Student: The target is the lichenan-specific phosphotransferase enzyme IIA component from Holdemania filiformis, and the design is a 63-residue minibinder.

Target sequence: MKMNQRDQKEMLNCSLEIIMHAGNARELCMAAVKKAMSNEMDEANAKLQEARVEFTEAHQSQTKLLTENAQAVSAEKVGIIPDILMVHAQDHFNAAYIDIDFSGLIIGLYQEVNALKEEIKELKTK

Starting binder: SPSGEFTRGDRILDGAYQFMLRNGLLQDPRVARALLPVLRDPDDEEAIEALFAEIREAMRAQQ

Structure prediction before any mutation:
Amino acid sequence: MKMNQRDQKEMLNCSLEIIMHAGNARELCMAAVKKAMSNEMDEANAKLQEARVEFTEAHQSQTKLLTENAQAVSAEKVGIIPDILMVHAQDHFNAAYIDIDFSGLIIGLYQEVNALKEEIKELKTK
Amino acid sequence: SPSGEFTRGDRILDGAYQFMLRNGLLQDPRVARALLPVLRDPDDEEAIEALFAEIREAMRAQQ
């Protein structure tokens, strides 16, 4: 069973878009956490939101490919034949999913830690 | 999800996709037909149950 060259190029482009957007999301998550560590909470939340936008782009690319494949295969046409790059793209996708979820929790934790550190400083200097 | 937030259904769908990708189920017409309603609305519990039923049947048939 073979995919035509157009479908092969579309699958490659989708895989590369997923890798790019997931990579961008992961980098933004790390930057967001670093801002929270320095008590730059507004910028931390802004960077996390940028990461969510990047991940949504990756997710939309995946959904489009899955929908087109399911439509073709349900009509008994030849669908996607997965390759190693497609599987690798999914590894990046999953890593970004995890990073976004836990970065949000970590930023929330630093908001509380930073607030407590300020209270302790006020008590010690007063 | 049209809002950009990912629900329980989105996460279940994404996990099911990983399984289908690795087990050759993206080529199965019955699985594909069951997948389409879930792609339209990942929070449709009945559609999710129907998809998993087709996945189970497809895996049984491979054995």

How does the binder sit?

Tutor: All structures and binding effects here are computational predictions, not experimental measurements. The binder's F6 rests on the target's F55, H59 and Y97. Its first helix, including R11, D14, Y17, Q18 and L21, runs from the target's D101 past Q90 to P82. In the following loop, Q27 hydrogen-bonds to the backbone of the target's G79 and I80. The second helix lays A32, R33, L36 and L39 along the target's L66 to E76. We compare each mutant with the template, the best design so far.

Student: What does F6->Y + D14->N do?

Tutor: It is predicted to be advantageous and becomes the template. Y6 keeps the old ring's contacts. N14, now uncharged, trades hydrogen bonds with the target's H59, Q62 and Y97 for one with N94. Neither change can take sole credit.

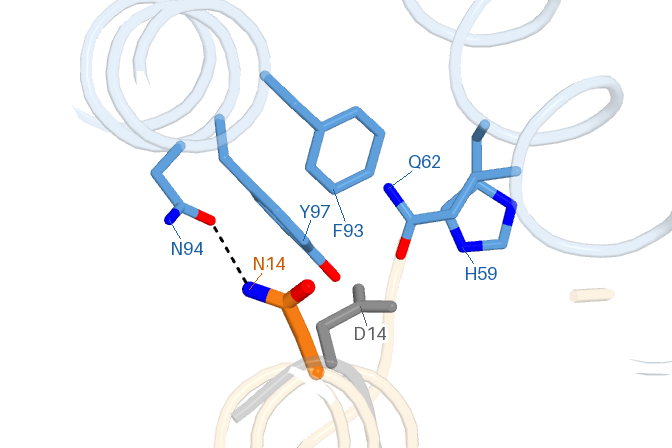
D14->N near the target's H59, Q62, F93, N94 and Y97, with the old side chain gray, the new one orange and target residues blue. Throughout, dashed lines are the polar contacts of just the one model drawn; the text goes by what most predictions agree on, which may be fewer bonds.

Student: And Q27->M?

Tutor: That is predicted to be damaging, so Q27 stays. Glutamine's amide bonds to the target's backbone at G79 and I80, whereas methionine only grazes V73 and I80. This exposed backbone probably needs a polar partner.

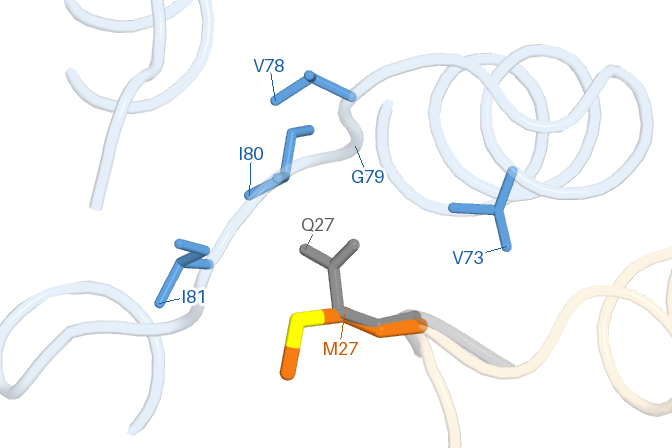
Q27->M beside the target's V73 and V78 to I81.

Student: How about Y17->R + L21->Y + A32->Q?

Tutor: The prediction is severely damaging, and the template stands. R17 keeps much of tyrosine's contact, while Y21 leaves the target's P82 and bonds to Q62 and Q90. Q32 bonds to the target's N69 but loses S74. These polar groups may suit partly nonpolar surfaces poorly, though the blame cannot be divided.

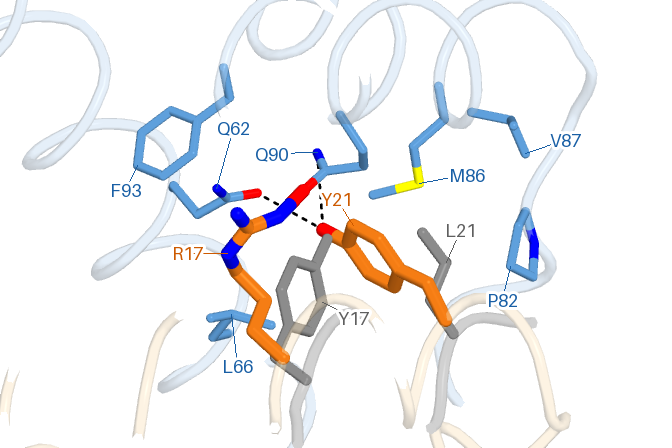
Y17->R + L21->Y among the target's Q62, L66, P82, M86, Q90 and F93.

Student: What happens with R22->K + L26->S?

Tutor: The pair is predicted to be damaging and is dropped. K22 loses arginine's salt bridge with the target's D91. S26 keeps the hydrogen bond to the target's N69, which uses the binder's backbone. The lost bridge or the smaller side chain at 26 could be responsible.

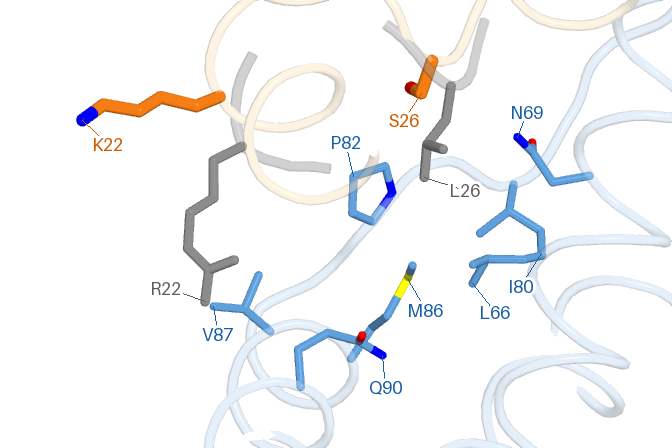
R22->K + L26->S with the target's L66, N69, I80, P82 and Q90.

Student: What about L35->F?

Tutor: This change is predicted to be advantageous and joins the template. Leucine only brushes the target's A70, but phenylalanine packs against L66. The larger ring probably covers nonpolar surface that leucine cannot reach.

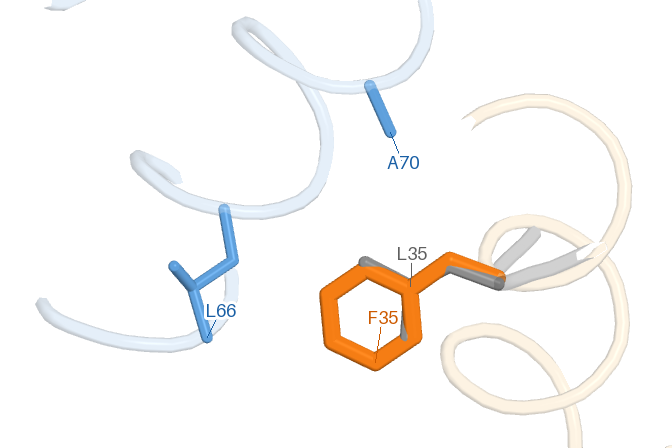
L35->F beside the target's L66 and A70.

Student: And R11->E + R33->T + L36->M?

Tutor: Together they are predicted to be highly damaging, so none is kept. E11 bonds to the target's Y97, but its reversed charge forfeits the salt bridge with D101. The shorter T33 hardly reaches the target's S74. M36 covers A70 and Q71 as leucine does, so the lost arginines are likelier causes.

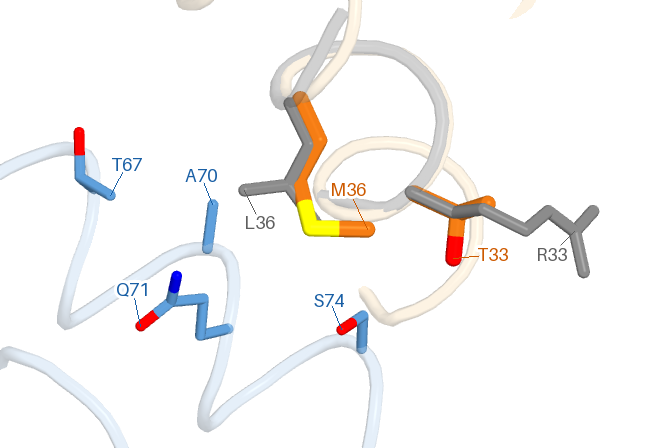
R33->T + L36->M along the target's T67, A70, Q71 and S74.

Student: How does Y6->H + Y17->L + Q27->L fare?

Tutor: It is predicted to be very damaging, leaving the template unchanged. H6 bonds to the target's D101 but leaves F55, H59 and F93. L17 holds on to L66 while losing Q62 and Q90, and L27 cannot hydrogen-bond to the I80 backbone. Several parts of the interface suffer at once.

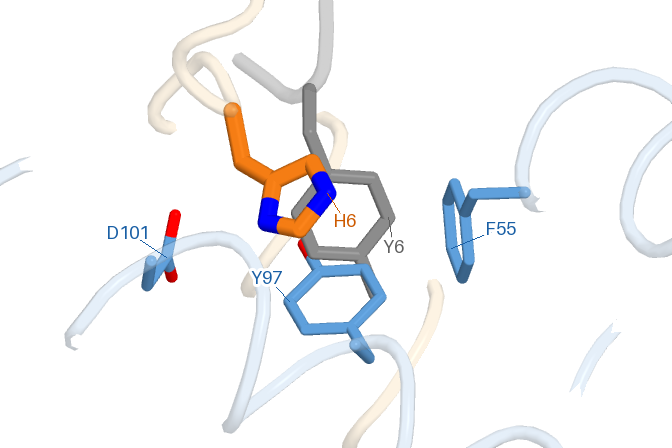
Y6->H near the target's F55, Y97 and D101, with the old binder laid onto the new pose.

Student: What of L21->M + V38->A + E49->R?

Tutor: This mutant is predicted to be advantageous, and it becomes the template. In the previous one, L21 packs only against the target's P82, while the longer, flexible methionine also reaches M86 and Q90. That may explain the gain. Positions 38 and 49 make no lasting target contact before or after, but could act indirectly.

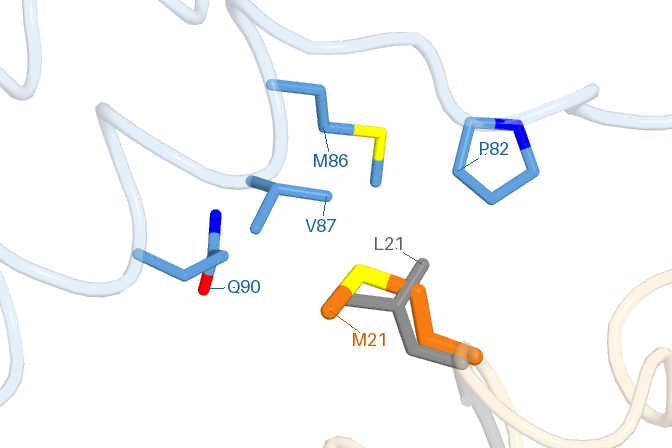
L21->M against the target's P82, M86, V87 and Q90.

Student: And R40->E?

Tutor: It is predicted to be tolerated, with no real difference, so R40 remains. Neither side chain stays in touch with the target, which probably explains why reversing the charge matters so little.

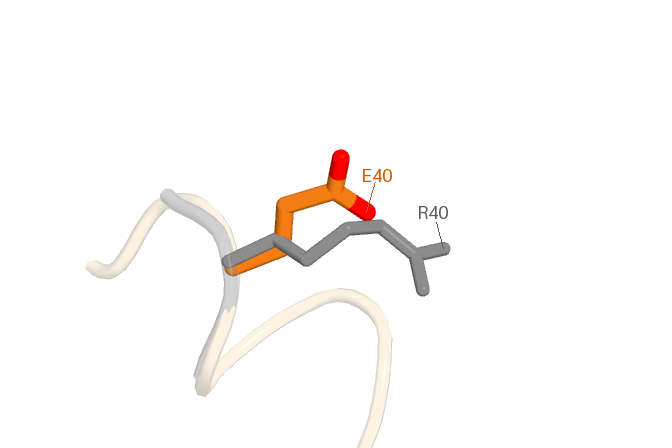
R40->E, with no target residue close enough to be drawn.

Student: What does A32->T + R33->M do?

Tutor: The predicted effect is strongly damaging, and both are discarded. T32 keeps the target's A70 and V73 but loses S74, perhaps because its branch crowds the helices. M33 gives up arginine's hydrogen bond to the S74 backbone and its salt bridge with E76.

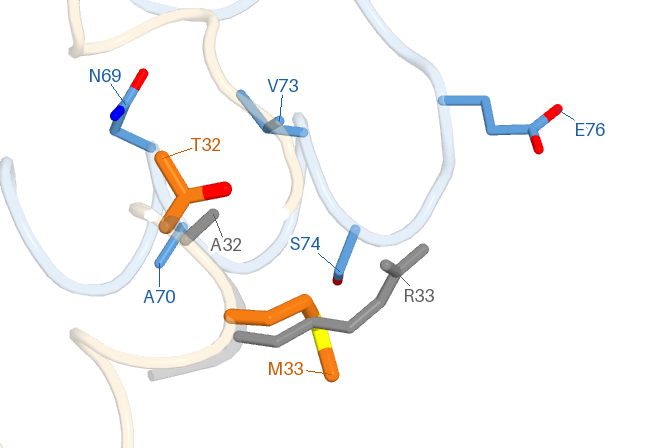
A32->T + R33->M facing the target's A70, V73, S74 and E76.

Student: How about L26->Y + Q27->R?

Tutor: These too are predicted to be severely damaging, so the template holds. Y26 moves from the target's I80 to P82 and loses the backbone bond to N69. R27 is polar, yet fails to reproduce glutamine's bonds to G79 and I80. Length and geometry appear to matter along with polarity.

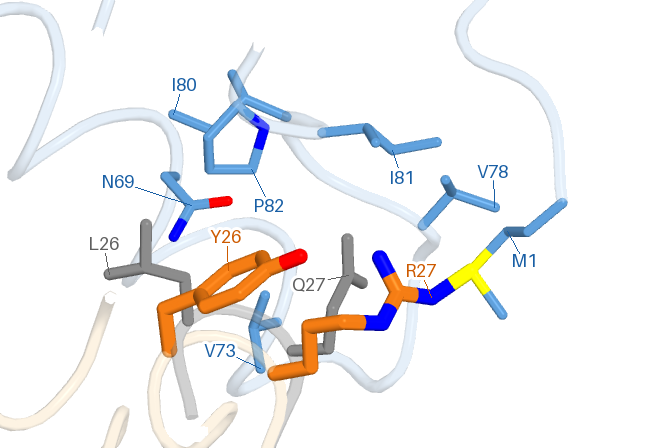
L26->Y + Q27->R near the target's N69, V73, I80, I81 and P82.

Student: And Q18->M + A32->V?

Tutor: The combination is predicted to be highly damaging and is set aside. M18 packs against the target's Q90 instead of hydrogen-bonding to it. V32 loses the target's S74, as glutamine and threonine do there. That suggests room for only a small side chain, although position 32 never changes alone in these mutants.

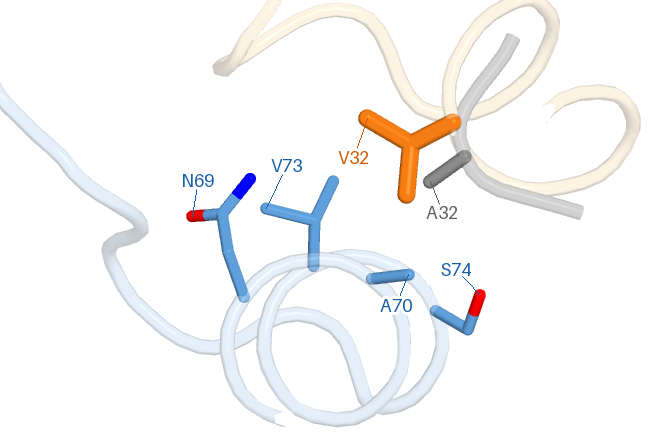
A32->V beside the target's N69, A70, V73 and S74.

Student: What comes of N14->D + Y17->F + Q18->R?

Tutor: It is predicted to be tolerated, about level with the template, which stays. D14 bonds to the target's Q62 instead of N94. F17 keeps tyrosine's packing without the hydroxyl's bond to Q90, and R18 also swaps a bond to Q90 for packing. Those particular bonds seem dispensable.

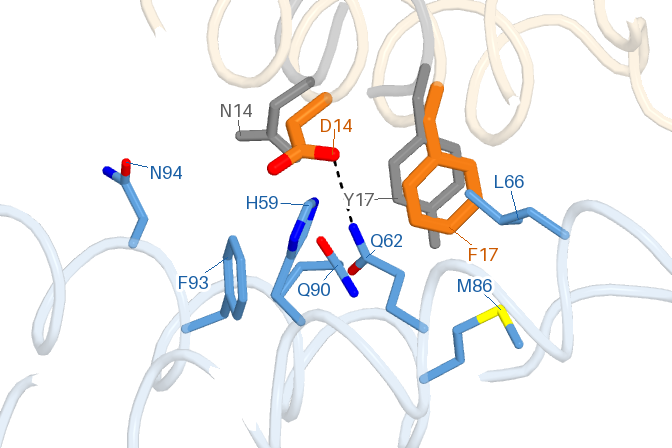
N14->D + Y17->F with the target's Q62, L66, M86, Q90 and N94.

Student: And Y6->F + R33->K?

Tutor: The prediction is essentially neutral, so neither is adopted. F6 covers the same target residues as tyrosine, suggesting the ring matters more than the hydroxyl. K33 loses the backbone bond and the E76 salt bridge but still packs on the target's S74. A long, positive side chain may be enough there.

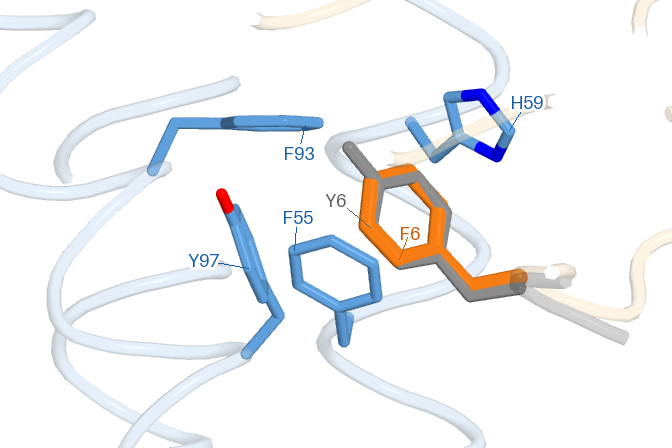
Y6->F against the target's F55, H59, F93 and Y97.

Student: What about L36->R + L39->Y?

Tutor: That is predicted to be severely damaging and is not kept. The leucines cover the target's L66, T67, A70 and Q71, but the mutant has no reliable modelled placement, so its contacts cannot be read. Added charge and bulk plausibly disrupt the fit between helices.

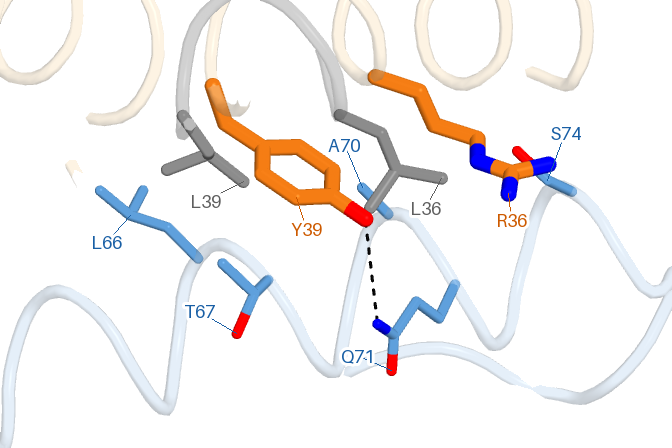
L36->R + L39->Y with the target's L66, T67, A70, Q71 and S74.

Student: How does R11->K + Y17->I + Q18->M do?

Tutor: It is predicted to be advantageous and gives a new template. K11 keeps the salt bridge with the target's D101 and adds packing on Y97. I17 touches only L66, and M18 packs on Q90. The binder's N14 gains bonds to Q62 and Q90 and contact with F93, perhaps using room the tyrosine vacates. Since M18 also appears with V32, suspicion for that mutant's loss shifts toward valine.

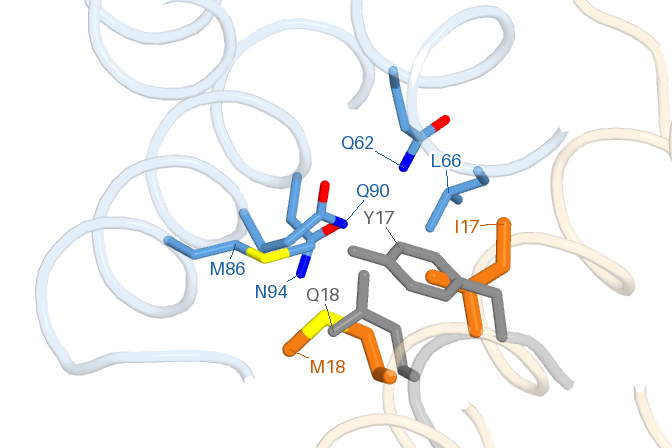
Y17->I + Q18->M among the target's Q62, L66, M86, Q90 and N94.

Student: And Y6->E + M18->Q + L26->M?

Tutor: This is predicted to be very damaging, so the template is retained. E6 abandons the target's F55, H59 and F93 and puts a negative charge near D101, whose salt bridge with the binder's K11 disappears. Q18 bonds to the target's D91 instead of packing on Q90. M26 keeps N69 and P82 but loses L66 and I80. Repulsion and lost packing may both contribute.

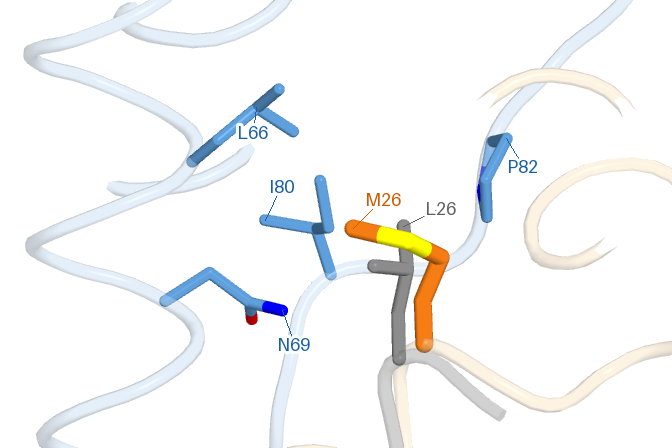
L26->M near the target's L66, N69, I80 and P82.

Student: Which design is best overall?

Tutor: The one carrying F6->Y + R11->K + D14->N + Y17->I + Q18->M + L21->M + L35->F + V38->A + E49->R. It is predicted to be far better than the start, with a confidently modelled interface.

Final binder: SPSGEYTRGDKILNGAIMFMMRNGLLQDPRVARAFLPALRDPDDEEAIRALFAEIREAMRAQQ

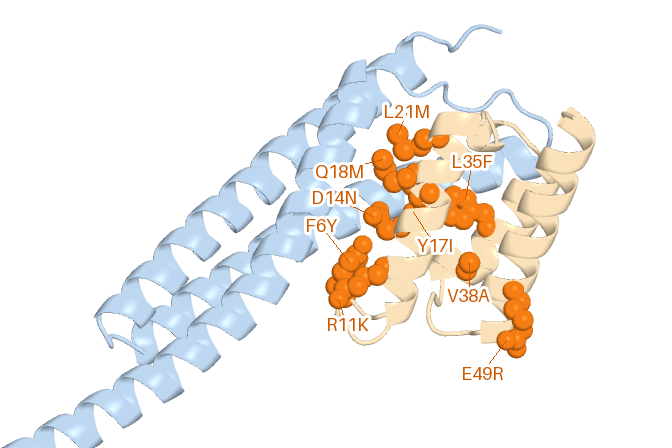
The final complex, with the target pale blue, the binder pale orange and side chains that differ from the start as orange spheres.

Student: So what does this target want from a binder?

Tutor: The predictions favor tyrosine or phenylalanine at binder position 6, against the target's F55, H59, F93 and Y97, and a positive residue at 11 for D101. Along the first helix, they favor asparagine at 14 for hydrogen bonding, with isoleucine at 17 and methionines at 18 and 21 covering the target's L66, Q90 and P82.

In the loop, they favor leucine at 26 and glutamine at 27, whose amide meets the target's backbone. The second helix does best with alanine at 32, arginine or lysine at 33, phenylalanine at 35 against the target's L66, and leucines at 36 and 39.

They argue against negative charge at 6 or 11, replacing Q27, enlarging A32, and adding charge and bulk at 36 and 39. Most of these preferences come from combined changes, so the individual evidence is clearest for the binder's Q27 and F35.